How does a small helical protein hold on to a surface where acidic side chains lie among exposed tryptophans? Carboxylates are costly to cover unless they find polar partners, while aromatic rings offer nonpolar faces to pack against. This site on a DUF4375 domain-containing protein from Actinomycetes presented both to a 63-residue minibinder. All structures and binding outcomes here were computed, and none was measured.

Target sequence: MSIWDDLTREEQVVMTTALEECYLNGVIGDYLGHAESGGAVWIFGNDVEAIEALIPRFAEVVRGMIRRDLIEIREPMDAVWDHAPAMTTAEIEATLADRRTWIWGDGDDTRMVMLMTTDLADRLLGR

Starting binder: RLSRYSPEFAPALYRSKQLAGELYRNPDIDPARRAAIVDEMRELAARYPGSDQMQENLDSALQ

The two are predicted to dock like this:
Amino acid sequence: MSIWDDLTREEQVVMTTALEECYLNGVIGDYLGHAESGGAVWIFGNDVEAIEALIPRFAEVVRGMIRRDLIEIREPMDAVWDHAPAMTTAEIEATLADRRTWIWGDGDDTRMVMLMTTDLADRLLGR
Amino acid sequence: RLSRYSPEFAPALYRSKQLAGELYRNPDIDPARRAAIVDEMRELAARYPGSDQMQENLDSALQ
Repeated sequence: MSIWDDLTREEQVVMTTALEECYLNGVIGDYLGHAESGGAVWIFGNDVEAIEALIPRFAEVVRGMIRRDLIEIREPMDAVWDHAPAMTTAEIEATLADRRTWIWGDGDDTRMVMLMTTDLADRLLGR
Repeated sequence: RLSRYSPEFAPALYRSKQLAGELYRNPDIDPARRAAIVDEMRELAARYPGSDQMQENLDSALQ
């Protein structure tokens, strides 16, 4: 039985981002855009105020999924992707609290924090 | 994993989502612009064949 059907819509968007190994800064835009299209396409929502209002909610979602060992977050460096160390609990909390983690942008206005699935999530998804 | 260690993947995926959004929000888009968007989305999906989201966006654009 796949865990997918037991995930909330928010958790499903986080999980799809993790399966693509993409960044936290696209998750809320995906949530809003995919809802806008009725699930037809993966587009970004473009209402920055709505995105910012959802940050606390998605921080809780990601925290819960990390606690359940379904996902990890890491901040890999361009030249050494496979050497991004696992984050401590304190690093995770600071990262989730940082607005730059959640806002897609250029340069100093964004942090590129990657989502990835755990081995457990892969098994529970049948992958 | 397809994109685990590729810094180029996320910008490409974001580009695919921006292009799909242009098509979705502009149903009366100029046909030449539409064709150019579809060509770019096809190239992105071909470059990253493991991305389900890119393929789903391309498939929708080809309807």

Each step made one or more swaps in the parent, the best binder up to that point, and was compared with it.

Step 1. Variant P7M+Y14W+K17L behaved as a severely compromised binder in the prediction. It had no reliable pose, so only the old contacts could be read. Binder Pro7 had rested on target Trp81, Tyr14 had hydrogen-bonded to target Asn25, and Lys17 had paired with target Asp30. Leucine cannot form that salt bridge, a plausible cost, though no swap was tested alone.

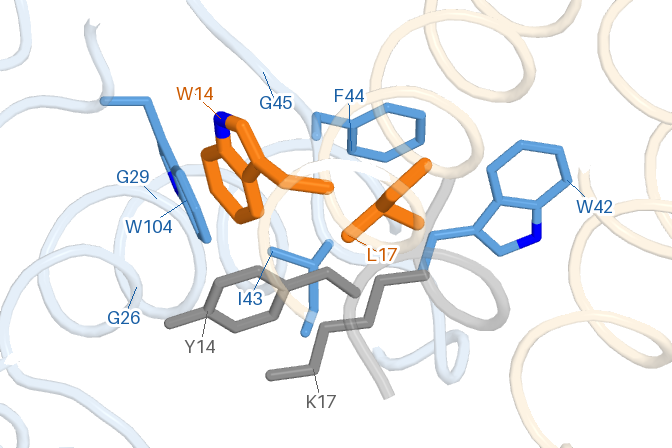
Y14W and K17L near target Trp42, Phe44 and Trp104, with old side chains gray, new ones orange and target residues blue. Throughout, dashed lines are the polar contacts of just the one model drawn; some don't hold up in repeat predictions, and the text doesn't count them.

Step 2. The Q53R form was predicted to grip the target more tightly, and it became the parent. In the binder's third helix, glutamine had lain against target Glu20 and Trp42. Arginine packed against target Thr16 and Trp42 and formed salt bridges with both Glu20 and Asp30. A long, positively charged side chain apparently suited this pair of acids.

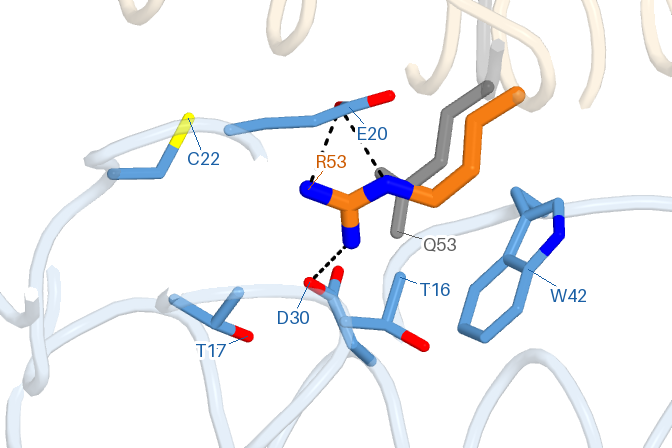
Q53R among target Thr16, Glu20, Asp30 and Trp42.

Step 3. Predicted affinity after Y24A+R53M was reduced. Binder Met53 preserved the packing on target Thr16 and Trp42 but neither salt bridge. In the first helix, Ala24 only grazed target Ile43, where tyrosine had covered Ser37 and Ile43. Either loss could have contributed.

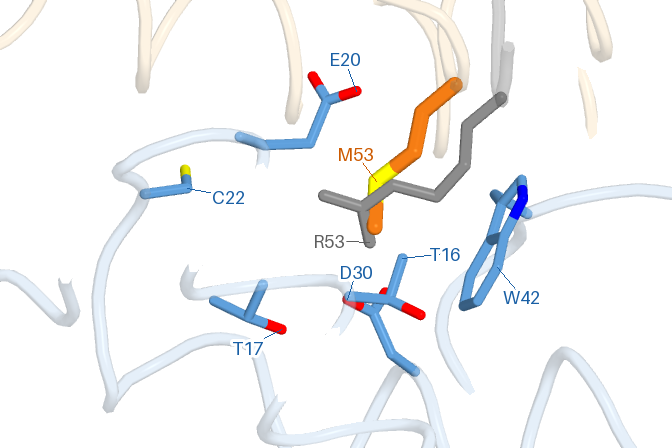
R53M beside target Glu20, Asp30 and Trp42.

Step 4. Carrying Y5W+A10L+A20F, the binder was expected to attach far less firmly. No dependable pose emerged. Binder Ala10 had sat against target Cys22 and Tyr23, while Tyr5 and Ala20 had made only glancing contacts. Enlarging all three may have crowded the interface.

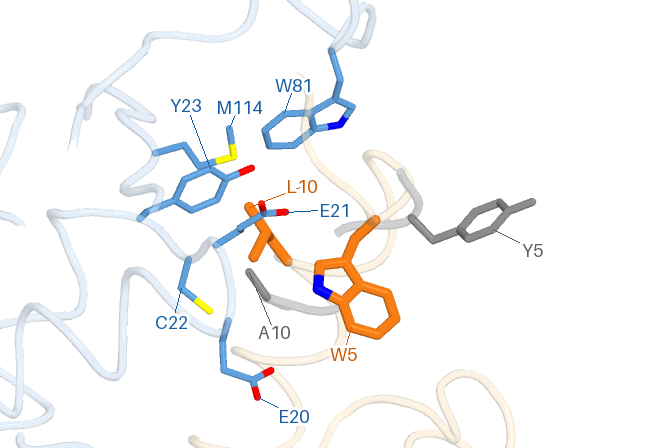
A10L and Y5W near target Cys22, Tyr23 and Trp81.

Step 5. Relative to the parent, S3M+N57W was predicted to bind far worse, and its placement was uncertain. Binder Asn57, in the third helix, had packed against target Trp42 and hydrogen-bonded to its backbone. A bulky indole probably could not reproduce that small amide's fit, although the loop swap at binder Ser3 may also have mattered.

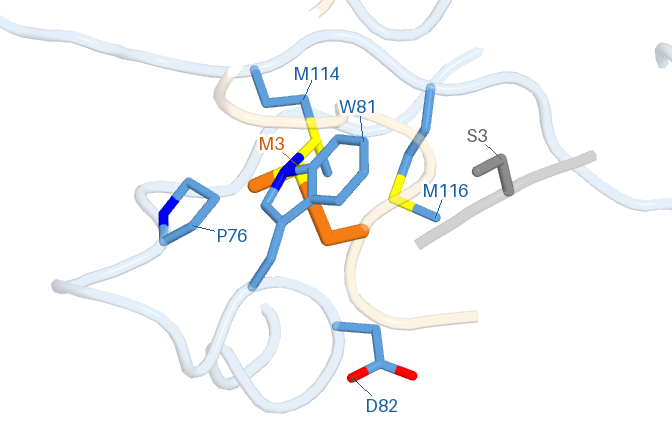
S3M near target Trp81 and Asp82, with the variant laid onto the earlier design's pose.

Step 6. Once R1D+R4V was made, the modelled interaction was undermined. In the binder's opening loop, Arg1 had paired with target Glu21 and touched Met116, whereas aspartate found no lasting partner. Binder position 4 had none before or after. Removing two positive charges and adding a negative one likely suited this acidic surface poorly.

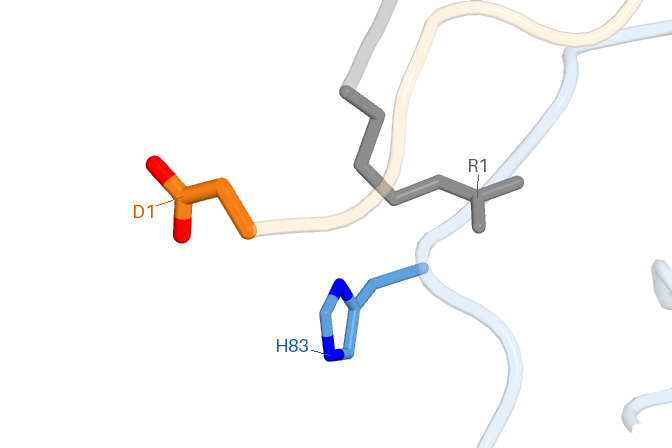
R1D near target His83, with the old binder laid onto the new pose.

Step 7. Variant R53Y was modelled as a much poorer binder, with no trustworthy pose. This lone swap isolated the importance of binder Arg53. Tyrosine is neutral and less flexible, and presumably could not replace the bridges to target Glu20 and Asp30.

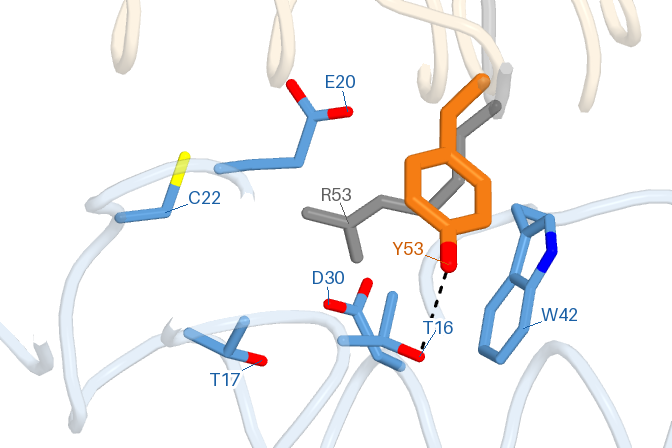
R53Y beside target Glu20, Asp30 and Trp42.

Step 8. The L2F+R25H+D52I form gripped more tightly in the prediction, and all three swaps were carried forward. Binder Leu2 had lacked a stable contact, but phenylalanine lay across target Asp82, His83, Ala84, Met114 and Met116. Binder His25 hydrogen-bonded to target Glu36 in place of a salt bridge. Binder Ile52 made a backbone hydrogen bond to target Glu20 and removed a negative charge near it. Added packing or reduced repulsion could have explained the gain.

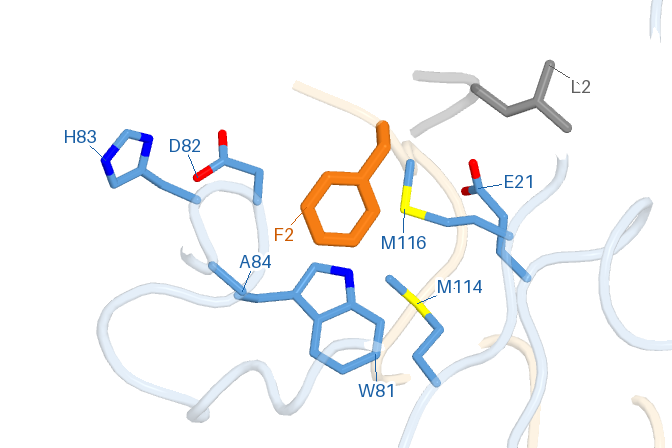
L2F near target Asp82, His83, Met114 and Met116, with the old binder laid onto the new pose.

Step 9. Computed affinity after S6T+R53L was sharply reduced. Binder Leu53 still packed against target Thr16, Glu20 and Trp42, but the salt bridges and the backbone hydrogen bond were gone. Binder Ser6 had only brushed target Trp81, so the polar losses at position 53 seemed the likelier cause.

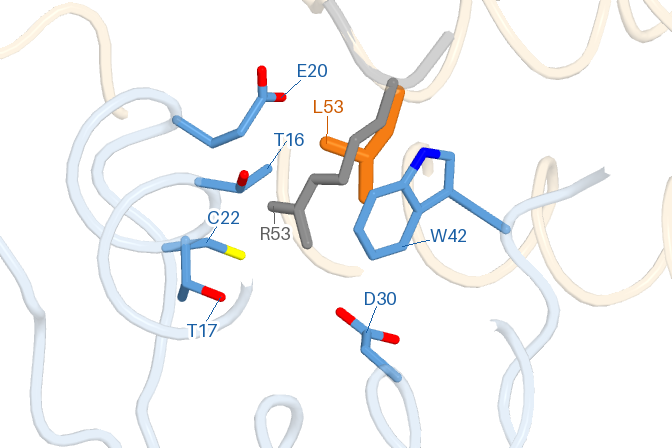
R53L among target Thr16, Glu20, Asp30 and Trp42.

Step 10. With G21R+R53M+N57L, the binder was predicted to attach much less firmly, and it could not be placed with confidence. The swaps removed the charge of binder Arg53 and the amide with which Asn57 had held the backbone of target Trp42. They also put a large side chain at binder position 21, close to target Ile43. Their effects could not be separated.

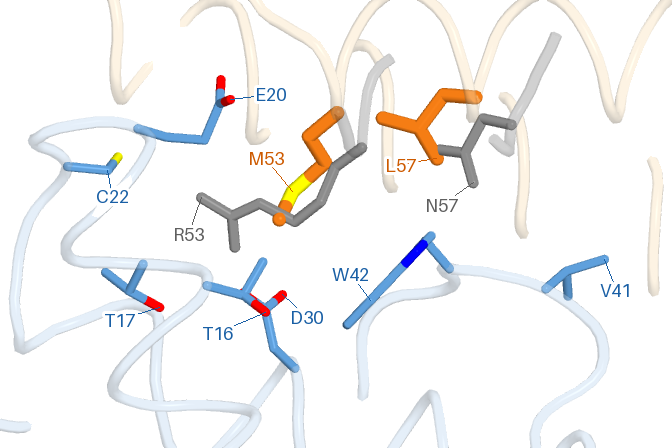
R53M and N57L near target Glu20, Asp30, Val41 and Trp42.

Step 11. Compared with the parent, Y5F was expected to bind about the same, and it was not kept. Binder Tyr5 had no persistent contact, while phenylalanine packed against target Glu20. That extra loop contact brought no evident benefit.

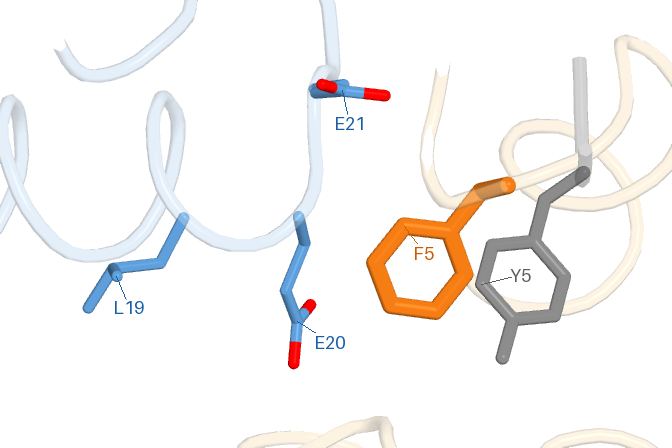
Y5F beside target Leu19, Glu20 and Glu21.

Step 12. After F2P+Y24V+R53F, the predicted interaction was badly undermined. Binder Pro2 lost most of the phenylalanine's packing. Binder Val24 touched target Ile43 but lacked tyrosine's hydrogen bond to the backbone of target Glu36. Binder Phe53 packed against target Thr16, Thr17, Glu20 and Trp42 without salt bridges, again suggesting that bulk could not replace charge.

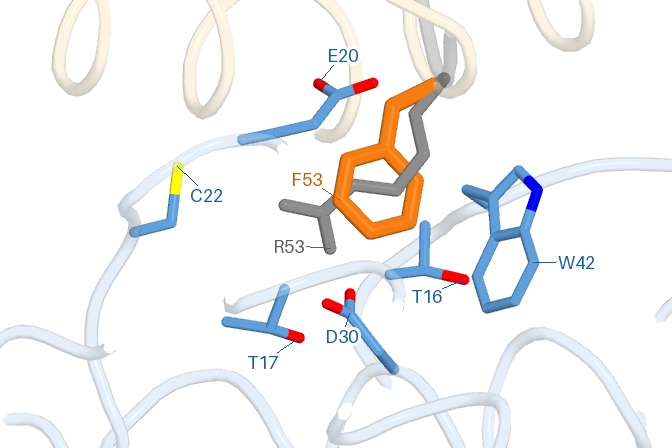
R53F among target Thr16, Thr17, Glu20 and Trp42.

Step 13. Variant F2P+F9H was computed to be roughly equivalent to the parent, which stayed in place. Proline again gave up most packing at binder position 2, while His9 in the first helix added hydrogen bonds to target Glu20. Either these changes offset each other, or binder Phe2 mattered less than its contacts implied.

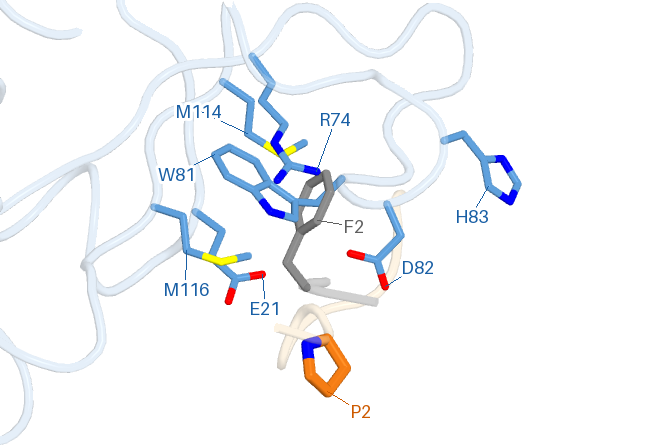
F2P near target Asp82, Met114 and Met116.

Step 14. The A10I+G21E+S51Y form was predicted to grip far less tightly. Binder Ile10 reached target Trp104, and the new glutamate packed against target Ile43. However, binder Tyr51 lost serine's hydrogen bond to target Glu20, and binder Ser3 and Pro7 came off target Trp81. These losses, or the added negative charge, may have outweighed the new packing.

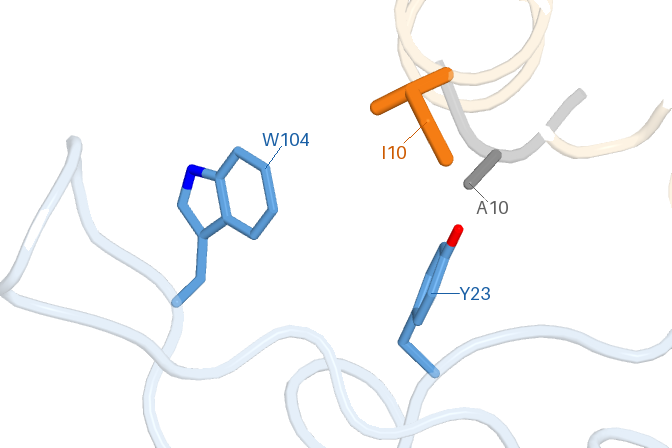
A10I beside target Tyr23 and Trp104.

Step 15. Modelled affinity after A20Q+Y24L+S51Y fell steeply, leaving no credible pose. Binder Tyr24 and Ser51 had hydrogen-bonded to target Glu36 and Glu20, respectively, and binder Ala20 had sat near target Val41. Lost hydrogen bonds and crowding were both possible causes.

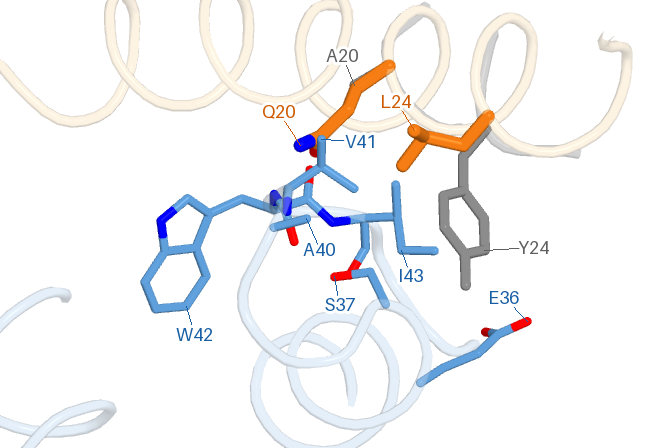
Y24L and A20Q near target Glu36, Ser37 and Val41, with the variant laid onto the earlier design's pose.

Step 16. Carrying R1S+R53Q, the binder was expected to attach less firmly. Binder Ser1 lost the salt bridge that arginine had made with target Asp82 in this parent. Binder Gln53 kept the packing and hydrogen-bonded to target Asp30, but a neutral amide was probably only a partial substitute for arginine, consistent with step 2.

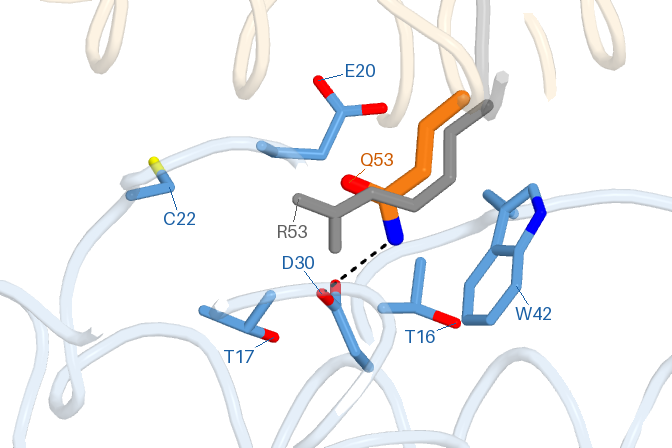
R53Q beside target Glu20, Asp30 and Trp42.

Step 17. Relative to the parent, Y5F+A10K was predicted to bind better, and both swaps were kept. Binder Ala10 had simply touched target Tyr23. Lysine packed along target Cys22 and Tyr23 and hydrogen-bonded to the backbones of Glu21 and Ala79, whose carbonyls suit an ammonium group. Binder Phe5 lay against target Glu20 and made a backbone hydrogen bond to target Glu21. Since Y5F alone had been neutral, the gain likely came from Lys10, alone or together with Phe5.

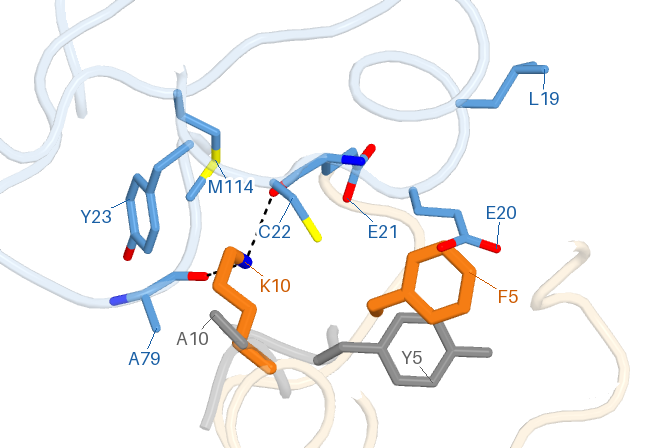
A10K and Y5F near target Glu20, Glu21, Tyr23 and Ala79.

This last variant was the best overall, carrying L2F+Y5F+A10K+R25H+D52I+Q53R. It was predicted to bind far better than the starting design, with a confidently modelled interface.

Final binder: RFSRFSPEFKPALYRSKQLAGELYHNPDIDPARRAAIVDEMRELAARYPGSIRMQENLDSALQ

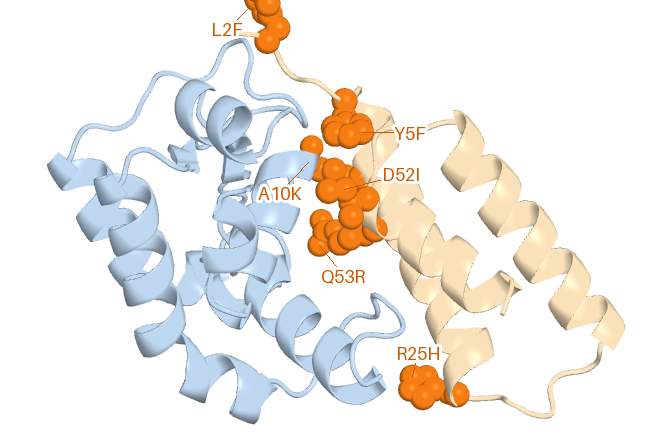
The whole final complex, with the target pale blue, the binder pale orange and side chains that differ from the start as orange spheres.

The predictions favored a binder that met this target's acids with positive charge and well-placed hydrogen bonds. The clearest preference was arginine at binder position 53, bridging target Glu20 and Asp30 while lying against Trp42. Every variant that replaced it fared worse. Lysine at binder position 10 appeared useful for reaching target backbone carbonyls. In the final model, binder Lys17 also paired with target Asp30, Arg1 with target Asp119 and Asp122, and Arg4 with target Asp122.

On the less certain evidence of combined swaps, the predictions favored keeping binder Ser51 for target Glu20, Asn57 for the backbone of target Trp42, and Tyr24 for the backbone of target Glu36. Binder positions 2, 5 and 9 seemed more tolerant. The changes to avoid were neutral side chains at position 53, added acids facing the target, extra bulk at binder positions 20 and 21, and trading the central polar contacts for packing alone.